# Side-chain changes in a minibinder against a nuclear transport factor 2 family protein

A proline stands among hydrophobic residues in the target's C-terminal loop, where both helices of the starting binder reach it. The target is a nuclear transport factor 2 family protein from an Actinomycetes bacterium, possibly one domain of it, and the minibinder has 72 residues. All structures and binding effects here are inferred by computation rather than observed.

Target sequence: MSTQAVADARSAIEEIVYGYAELMDRGDFAGVAALFSRAHYRGAGPSDSGVEGAAAVQEVLETMVQRYDDGTPRTLHVTTNLAIDVDELAVSARARSCFTVFQQVDTGVINPIIAGRYQDSYARDDSGWYLTERVFLTSLVGDLSAHLTVDPFSVA

Starting binder: KVTVKNIIKIVIKKVIKQRKEKKKKGEKETKEEVIKRAKEYLFFYFAIFGMDDDEPFDEFEEELEKELEKED

Here is the predicted structure of the unmutated complex.
């Protein structure tokens, strides 16, 4: 394993980690879904549950996440505290990070709507590095009513 | 507790409506396909709200299957 192989792995993983945030904020849900073409996402529940593959991820995002007139969810995903652990052979890796999402739907009001951590797994083959799992560990929940197409707290 | 019940109601209502719209377009779905999609929506809600929830899935599936039988 070379120092260059580890540096290349870190760069590729950083692009995926930050790419998710950029694609989400653009409302490019097909682009987000493509990051999961060989991956699933899940919450804190059982490890054998979740949403797997690009088609399923895109369907969930298109259905559940509100986009506004400009085609975006009007959010800013901020990813911090990124730590990447590339395995000895540089063919698999894990990453952990924090996320904070701000949203502005009305001029002059910026809301921190959700925050938490990502726990990611990555693998490499001849075509490059790819995500295999993202665990969303939400720890701070604000007002998600303008981010969701249906707000479960407003339905009686 | 109320939010979990509301999430379940929302997801069931949504997948039933989607199945009806797909049927109008000539797209037929099996019950298994509808249940899978419904679980994916439920996972999304639980992930975004930070819920640790493996207990209600059985009750959710039973309720959804009953609703699907009404539609068939």
């Amino acid at each position: 394993m070379s120092t260059q192989a580890v540096a290349d792995a870190r760069s590729a993983i950083e692009e995926i980690v930050y790419g998710y945030a950029e694609l989400m904020d653009r409302g490019d849900f097909a682009g987000v879904a493509a990051l999961f073409s060989r991956a699933h996402y899940r919450g804190a529940g059982p490890s054998d549950s979740g949403v797997e593959g690009a088609a399923a991820v895109q369907e969930v995002l298109e259905t559940m996440v509100q986009r506004y007139d400009d085609g975006t969810p009007r959010t800013l995903h901020v990813t911090t505290n990124l730590a990447i652990d590339v395995d000895e052979l540089a063919v698999s890796a894990r990453a952990r990070s924090c996320f904070t999402v701000f949203q502005q739907v009305d001029t002059g009001v910026i809301n921190p709507i959700i925050a938490g951590r990502y726990q990611d797994s990555y693998a490499r083959d001849d075509s490059g590095w790819y995500l295999t799992e993202r665990v969303f560990l939400t720890s701070l929940v604000g007002d998600l009513s303008a981010h969701l197409t249906v707000d479960p707290f407003s339905v009686a | 507790k109320v939010t979990v019940k509301n999430i379940i109601k929302i997801v069931i209502k949504k997948v039933i409506k989607q199945r009806k719209e797909k049927k109008k377009k000539g797209e037929k779905e099996t019950k298994e396909e509808v249940i899978k999609r419904a679980k994916e929506y439920l996972f999304f809600y639980f992930a975004i709200f930070g819920m640790d929830d493996d207990e209600p899935f059985d009750e959710f599936e039973e309720e959804l299957e009953k609703e699907l039988e009404k539609e068939d």

Every change is in the binder. Each mutant is made from and compared with the parent sequence, meaning the best design so far.

## p.Ile7Val + p.Phe44Ala

Ile7, in the binder's first helix, rests on target Pro152. Phe44, in its second, lies against target Val60, Met64, Val65 and Leu148. Predicted affinity decreases sharply. Val7 only grazes the proline, and Ala44 touches Val60, Thr63 and Met64 but misses Val65 and Leu148. Both side chains shrink, probably leaving hydrophobic surface uncovered.

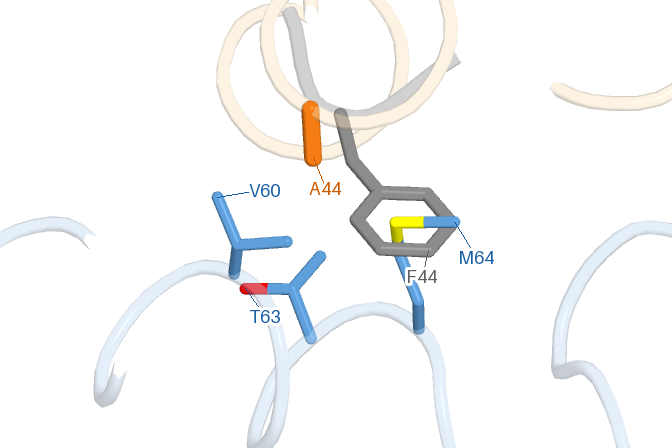
The p.Phe44Ala change near target Val60, Thr63 and Met64, with the old binder laid onto the new pose (old side chain gray, new orange, target residues blue). Dashes in these pictures mark polar contacts in a single prediction; the discussion ignores those that don't recur across predictions.

## p.Phe44Arg + p.Tyr45Phe

Phe44 covers the target patch around Val60, while Tyr45 touches target Met64 and Pro152 and hydrogen-bonds to the Val150 backbone. The pair is expected to hurt badly. No reliable pose emerges, so any explanation is tentative: arginine brings charge to a greasy surface, and phenylalanine lacks the bonding hydroxyl.

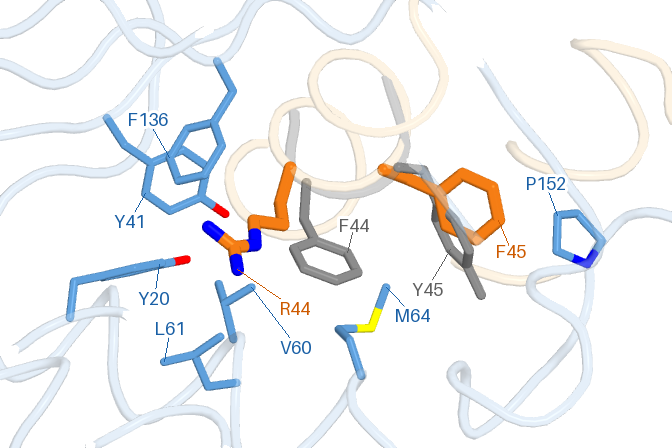
The p.Phe44Arg + p.Tyr45Phe mutant laid onto the parent's pose, near target Val60, Met64 and Pro152.

## p.Ile10Asn + p.Ile48Arg

Ile10 contacts target Val150, Pro152 and Val155, and Ile48 meets target Ile114 and Leu144. This mutant is far inferior by the score. Asn10 keeps only Val150. Arg48 hydrogen-bonds to target Tyr41 and the Thr138 backbone region and touches Ile114 and Phe136, but leaves Leu144. The new bonds may not repay the cost of placing polar groups on hydrophobic surfaces.

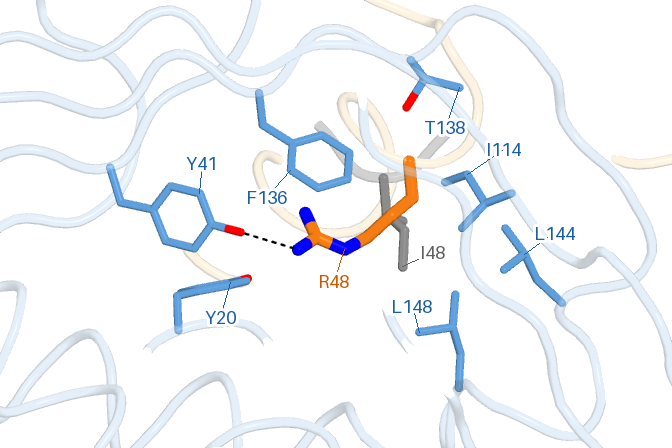
The p.Ile48Arg change among target Tyr41, Ile114, Phe136 and Thr138.

## p.Ile10Phe + p.Gln18Gly

Ile10 sits against the target's C-terminal loop, whereas Gln18 just brushes target Glu59 and Thr63. Predicted affinity decreases steeply, and the binder cannot be placed with confidence. A ring may crowd the loop, or glycine may loosen the first helix.

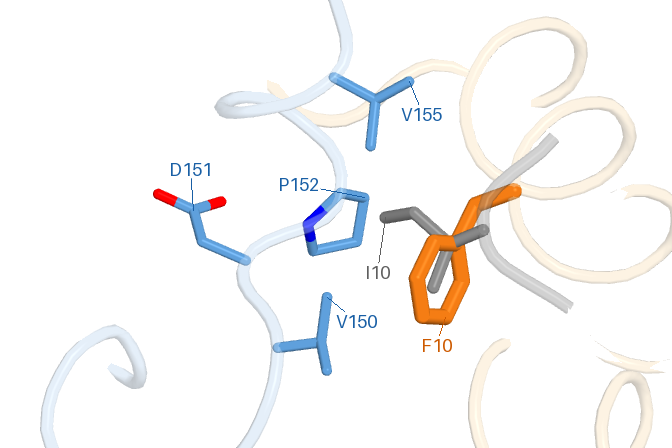
The p.Ile10Phe change beside target Val150, Pro152 and Val155.

## p.Gln18His + p.Phe49Gln

Gln18 lies at the edge of target Glu59 and Thr63. Phe49 spans target Val141, Leu144, Leu148, Pro152 and Phe153. These changes are expected to hurt greatly. His18 remains peripheral, while Gln49 merely skims Thr138, Val141 and Leu144. The likelier cause is the loss of hydrophobic packing at binder position 49.

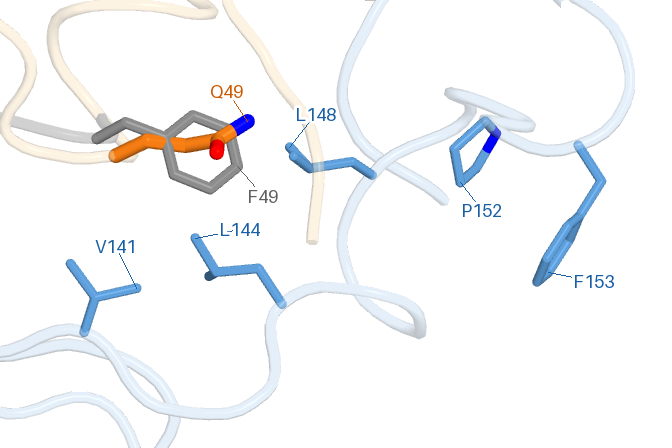
The p.Phe49Gln change facing target Val141, Leu144, Leu148 and Phe153.

## p.Glu40Gly + p.Phe44Pro

Glu40 leans on target Val51, a helical turn away from Phe44 on the Val60 patch. By the score, the mutant is much inferior. Gly40 hardly reaches the target, and Pro44 retains only Val60. Both residues tend to destabilize helices, which could compound the lost packing.

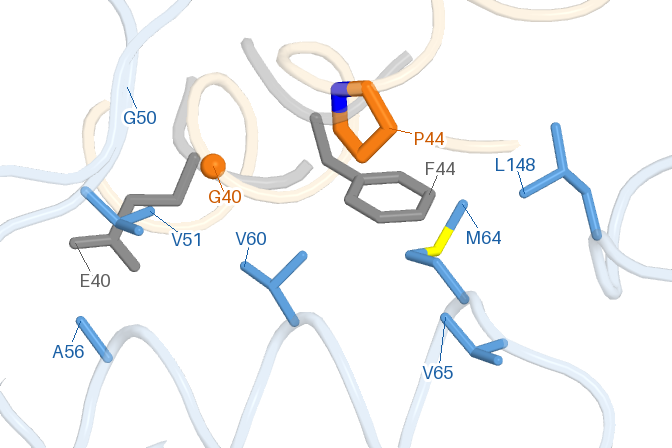
The p.Glu40Gly + p.Phe44Pro changes near target Val51, Val60 and Met64.

## p.Phe44Met + p.Tyr45Phe

Phe44 reaches across to target Val65 and Leu148, and Tyr45 bonds to the target Val150 backbone. A large decrease in predicted affinity follows. Met44 holds just Val60 and Met64; Phe45 keeps Met64 but loses Pro152 and the hydrogen bond. Flexible methionine may cover the patch less well than a ring, though either change could be responsible.

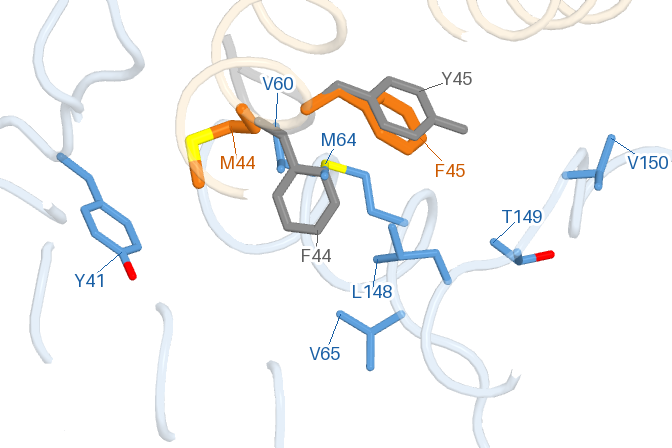
The p.Phe44Met + p.Tyr45Phe changes beside target Val60, Met64, Leu148 and Val150.

## p.Ile10Val + p.Glu40Asn

Ile10 touches target Val150, Pro152 and Val155, and Glu40 touches target Val51. Predicted affinity increases, and this mutant becomes the parent sequence. Val10 keeps Val150 and Pro152, Asn40 stays on Val51, and binder Asn6 loses its hydrogen bond to the Pro152 backbone. The contacts do not explain the gain, although removing a negative charge near target Glu59 might contribute.

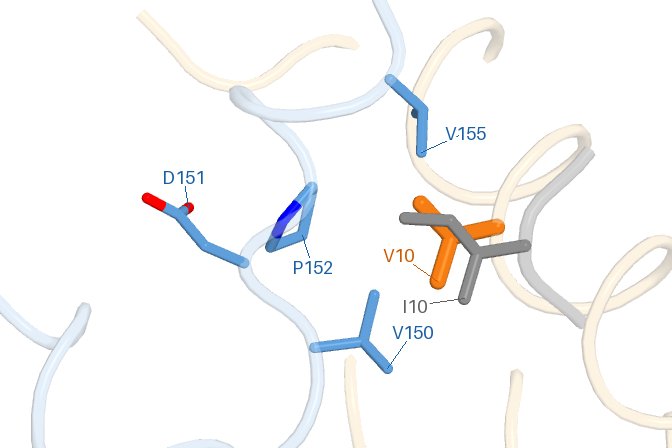
The p.Ile10Val change against target Val150, Pro152 and Val155.

## p.Asn6Gln + p.Phe44Leu

In the new parent, Asn6 grazes target Pro152 and Phe153, while Phe44 contacts target Tyr41 as well as Val60, Met64, Val65 and Leu148. The mutant is expected to hurt binding severely. Gln6 finds no stable partner, and Leu44 keeps only Val60 and Met64. Hydrophobicity alone seems insufficient at binder position 44.

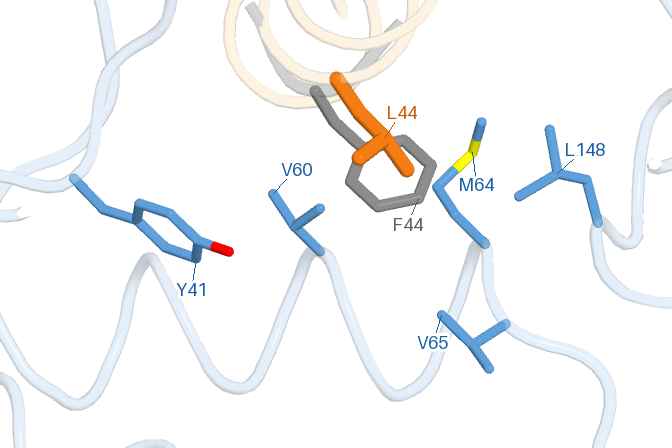
The p.Phe44Leu change amid target Tyr41, Val60, Met64, Val65 and Leu148.

## p.Val2Pro + p.Ile48Leu

Val2, in the binder's N-terminal loop, rests on target Pro152 and Phe153. Ile48 contacts target Ile114 and Leu144 and makes a backbone hydrogen bond to Thr138. Predicted affinity is essentially unchanged, so the parent stays. Pro2 and Leu48 preserve these contacts, and Leu48 adds Leu148. Similar nonpolar side chains appear to serve equally well.

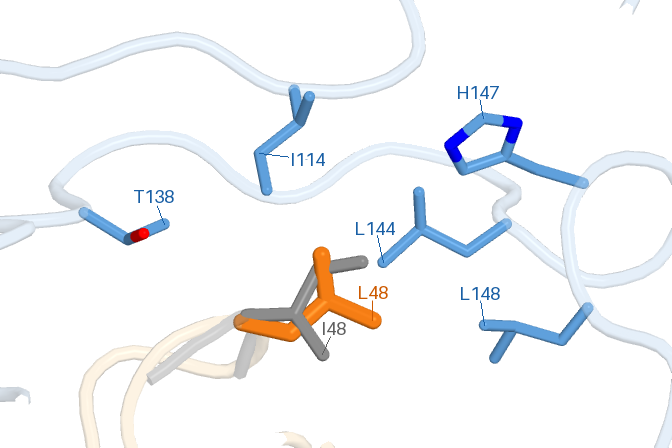
The p.Ile48Leu change near target Ile114, Thr138, Leu144 and Leu148.

## p.Tyr41Leu + p.Tyr45Trp

Binder Tyr41 hydrogen-bonds to Glu59 and Thr63 on the target helix and lies against Val60 and Met64. Tyr45 touches target Met64 and Pro152 and bonds to the Val150 backbone. The result is markedly inferior by the score. Leu41 and Trp45 both pack, the latter reaching Leu148, but neither keeps its hydrogen bonding. Leaving Glu59 beside a nonpolar group may be costly, as may tryptophan's bulk.

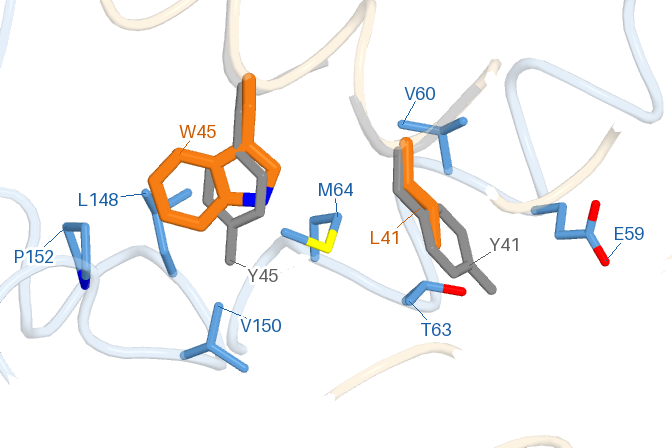
The p.Tyr41Leu + p.Tyr45Trp changes near target Glu59, Thr63, Met64 and Val150.

## p.Phe49Leu + p.Asp52Ala

Phe49 lies on target Val141, Leu144, Leu148 and Pro152, and Asp52, in a binder loop, brushes target Ala44 and Gly45. The pair is expected to make little difference. Leu49 touches the target only lightly, and Ala52 stays marginal. Since the mutant with glutamine at 49 fared much worse, nonpolar character may matter more here than extensive contact.

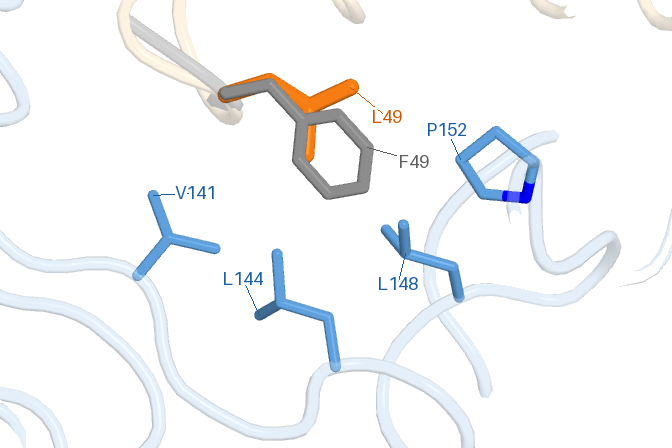
The p.Phe49Leu change beside target Val141, Leu144, Leu148 and Pro152.

## p.Phe44Trp + p.Phe49Tyr

Phe44 occupies the target patch around Val60 and Met64, and Phe49 the one around Val141 and Leu144. By the score, this mutant is level with the parent. Trp44 trades Leu148 for Leu61 and Phe136, while Tyr49 keeps the old contacts and adds Phe153. Both sites apparently accommodate a larger aromatic, with no net benefit.

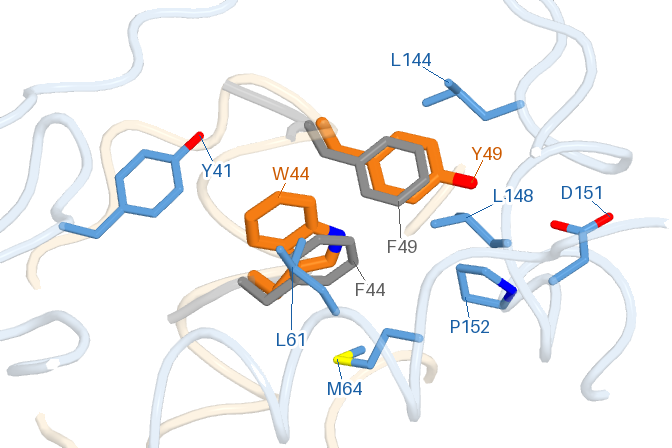
The p.Phe44Trp + p.Phe49Tyr changes among target Tyr41, Leu61, Met64, Leu144 and Pro152.

## p.Val2Leu + p.Phe49Leu

Val2 touches target Pro152 and Phe153, and Phe49 extends from that proline to target Val141. Predicted affinity holds about steady. Leu2 keeps its partners, while Leu49 rests on Pro152 alone. Leucine again seems adequate at 49 despite its reduced reach.

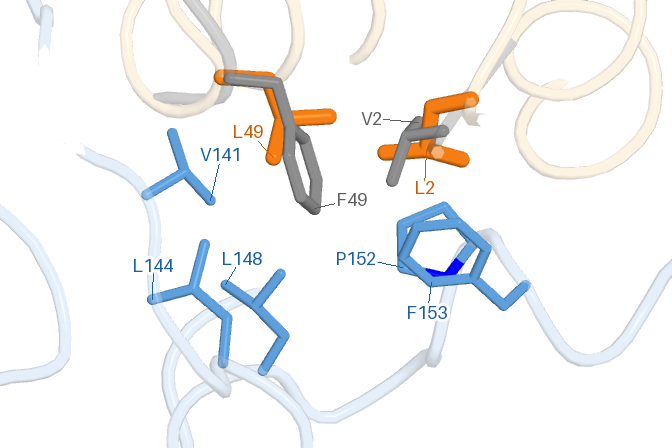
The p.Val2Leu + p.Phe49Leu changes near target Leu148, Pro152 and Phe153.

## p.Phe43Tyr + p.Phe44Thr

Phe43 lies along target loop residues Ser49, Gly50 and Val51, next to Phe44 on the Val60 patch. The changes are expected to hurt. Tyr43 keeps Ser49 and Gly50, Thr44 reaches only Val60 and Met64, and binder Ile48 loses its packing on Ile114 and Leu144. The missing ring at 44 is the more probable cause.

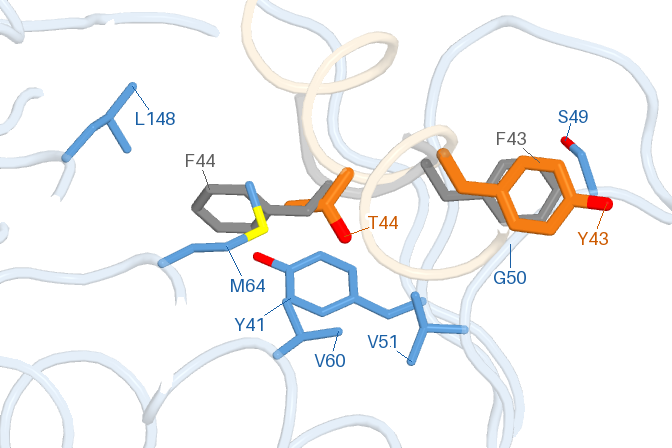
The p.Phe43Tyr + p.Phe44Thr changes near target Ser49, Gly50, Val60 and Met64.

## p.Tyr41Lys + p.Tyr45Leu

Binder Tyr41 hydrogen-bonds to target Glu59 and Thr63, and Tyr45 to the target Val150 backbone; both touch Met64. This mutant is superior by the score and becomes the parent sequence. Lys41 forms a salt bridge with Glu59 while still touching Met64, and Leu45 settles on Met64 and Val150. Binder Asn6 and Lys14 gain hydrogen bonds to the backbones of target Pro152 and Thr63, respectively. Charge pairing plausibly helps, but neither change is tested alone.

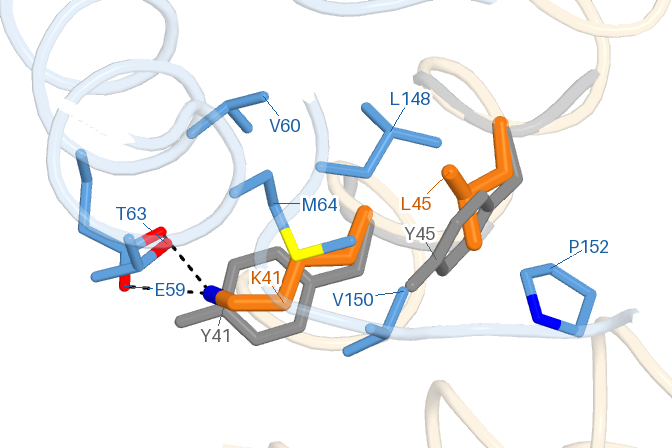
The p.Tyr41Lys + p.Tyr45Leu changes beside target Glu59, Met64 and Val150.

## p.Arg37Met + p.Ile48Leu

Arg37 rests against target Glu59, and Ile48 touches target Ile114 with a backbone hydrogen bond to Thr138. Predicted affinity scarcely moves, and the parent is retained. Met37 and Leu48 reproduce those contacts. The charge at 37 looks dispensable, perhaps because Lys41 already pairs with Glu59.

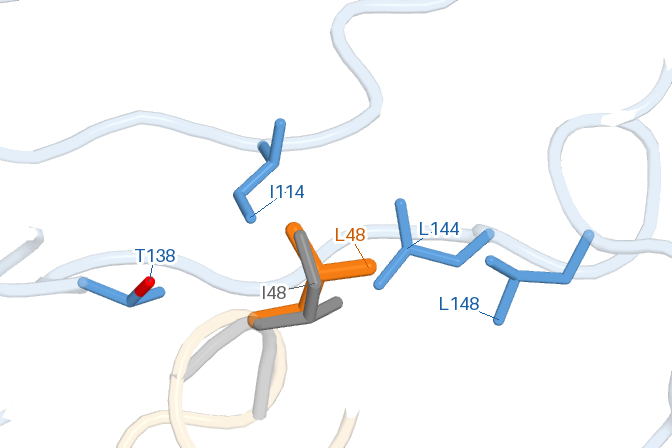
The p.Ile48Leu change facing target Ile114, Thr138 and Leu148.

## p.Asn40Leu + p.Lys41Ile

Asn40 touches target Val51, while Lys41 pairs with target Glu59 and contacts Met64. Predicted affinity decreases substantially. Leu40 spreads onto Glu59 and Val60, and Ile41 meets Thr63 and Met64. The salt bridge disappears, along with the backbone-directed hydrogen bonds of binder Asn6 and Lys14. Glu59 probably prefers a polar partner to added hydrophobic cover.

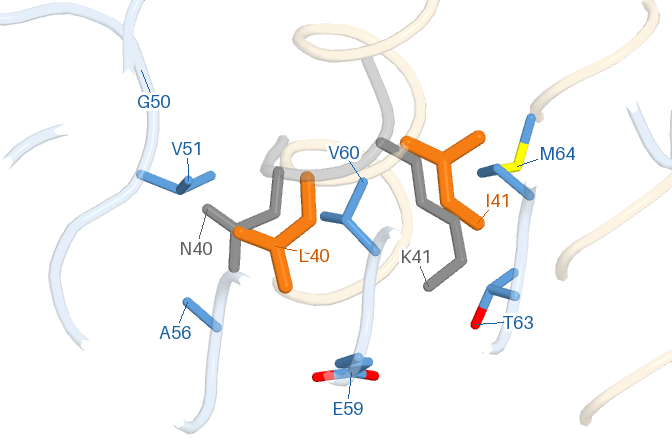
The p.Asn40Leu + p.Lys41Ile changes near target Val51, Glu59, Thr63 and Met64.

## What the predictions favor

The best design carries p.Ile10Val + p.Glu40Asn + p.Tyr41Lys + p.Tyr45Leu. It is superior to the starting binder by the score, and its interface is confidently modelled.

Final binder: KVTVKNIIKVVIKKVIKQRKEKKKKGEKETKEEVIKRAKNKLFFLFAIFGMDDDEPFDEFEEELEKELEKED

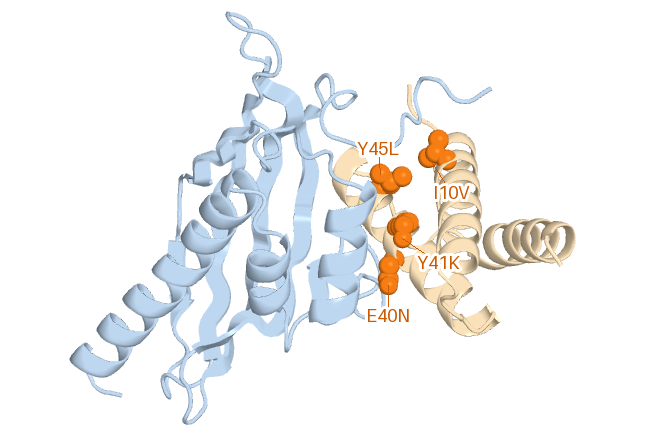
The final complex, with the target pale blue, the binder pale orange and side chains that differ from the start as orange spheres.

Because the changes come in pairs, preferences at single positions are inferences. The clearest is for a large aromatic at binder position 44, over target Val60 and Met64. Phenylalanine and tryptophan both serve, and every mutant without a ring there has lower predicted affinity.

The predictions also favor a polar partner for target Glu59 at binder position 41, with lysine in the best design, flanked by asparagine at 40 and leucine at 45 on target Met64 and Val150. A compact hydrophobic residue suits position 10, against target Val150 and Pro152. Isoleucine or leucine fits at 48, near target Ile114 and the backbone hydrogen bond to Thr138. Position 49 accepts phenylalanine, tyrosine or leucine beside the target's C-terminal loop, while positions 2, 37 and 52 tolerate the changes tried.

The predictions argue against small, aliphatic or charged residues at 44, purely aliphatic ones at 41, strongly polar ones at 10, 48 and 49, a bulky ring at 10, and glycine or proline within the binder's helices.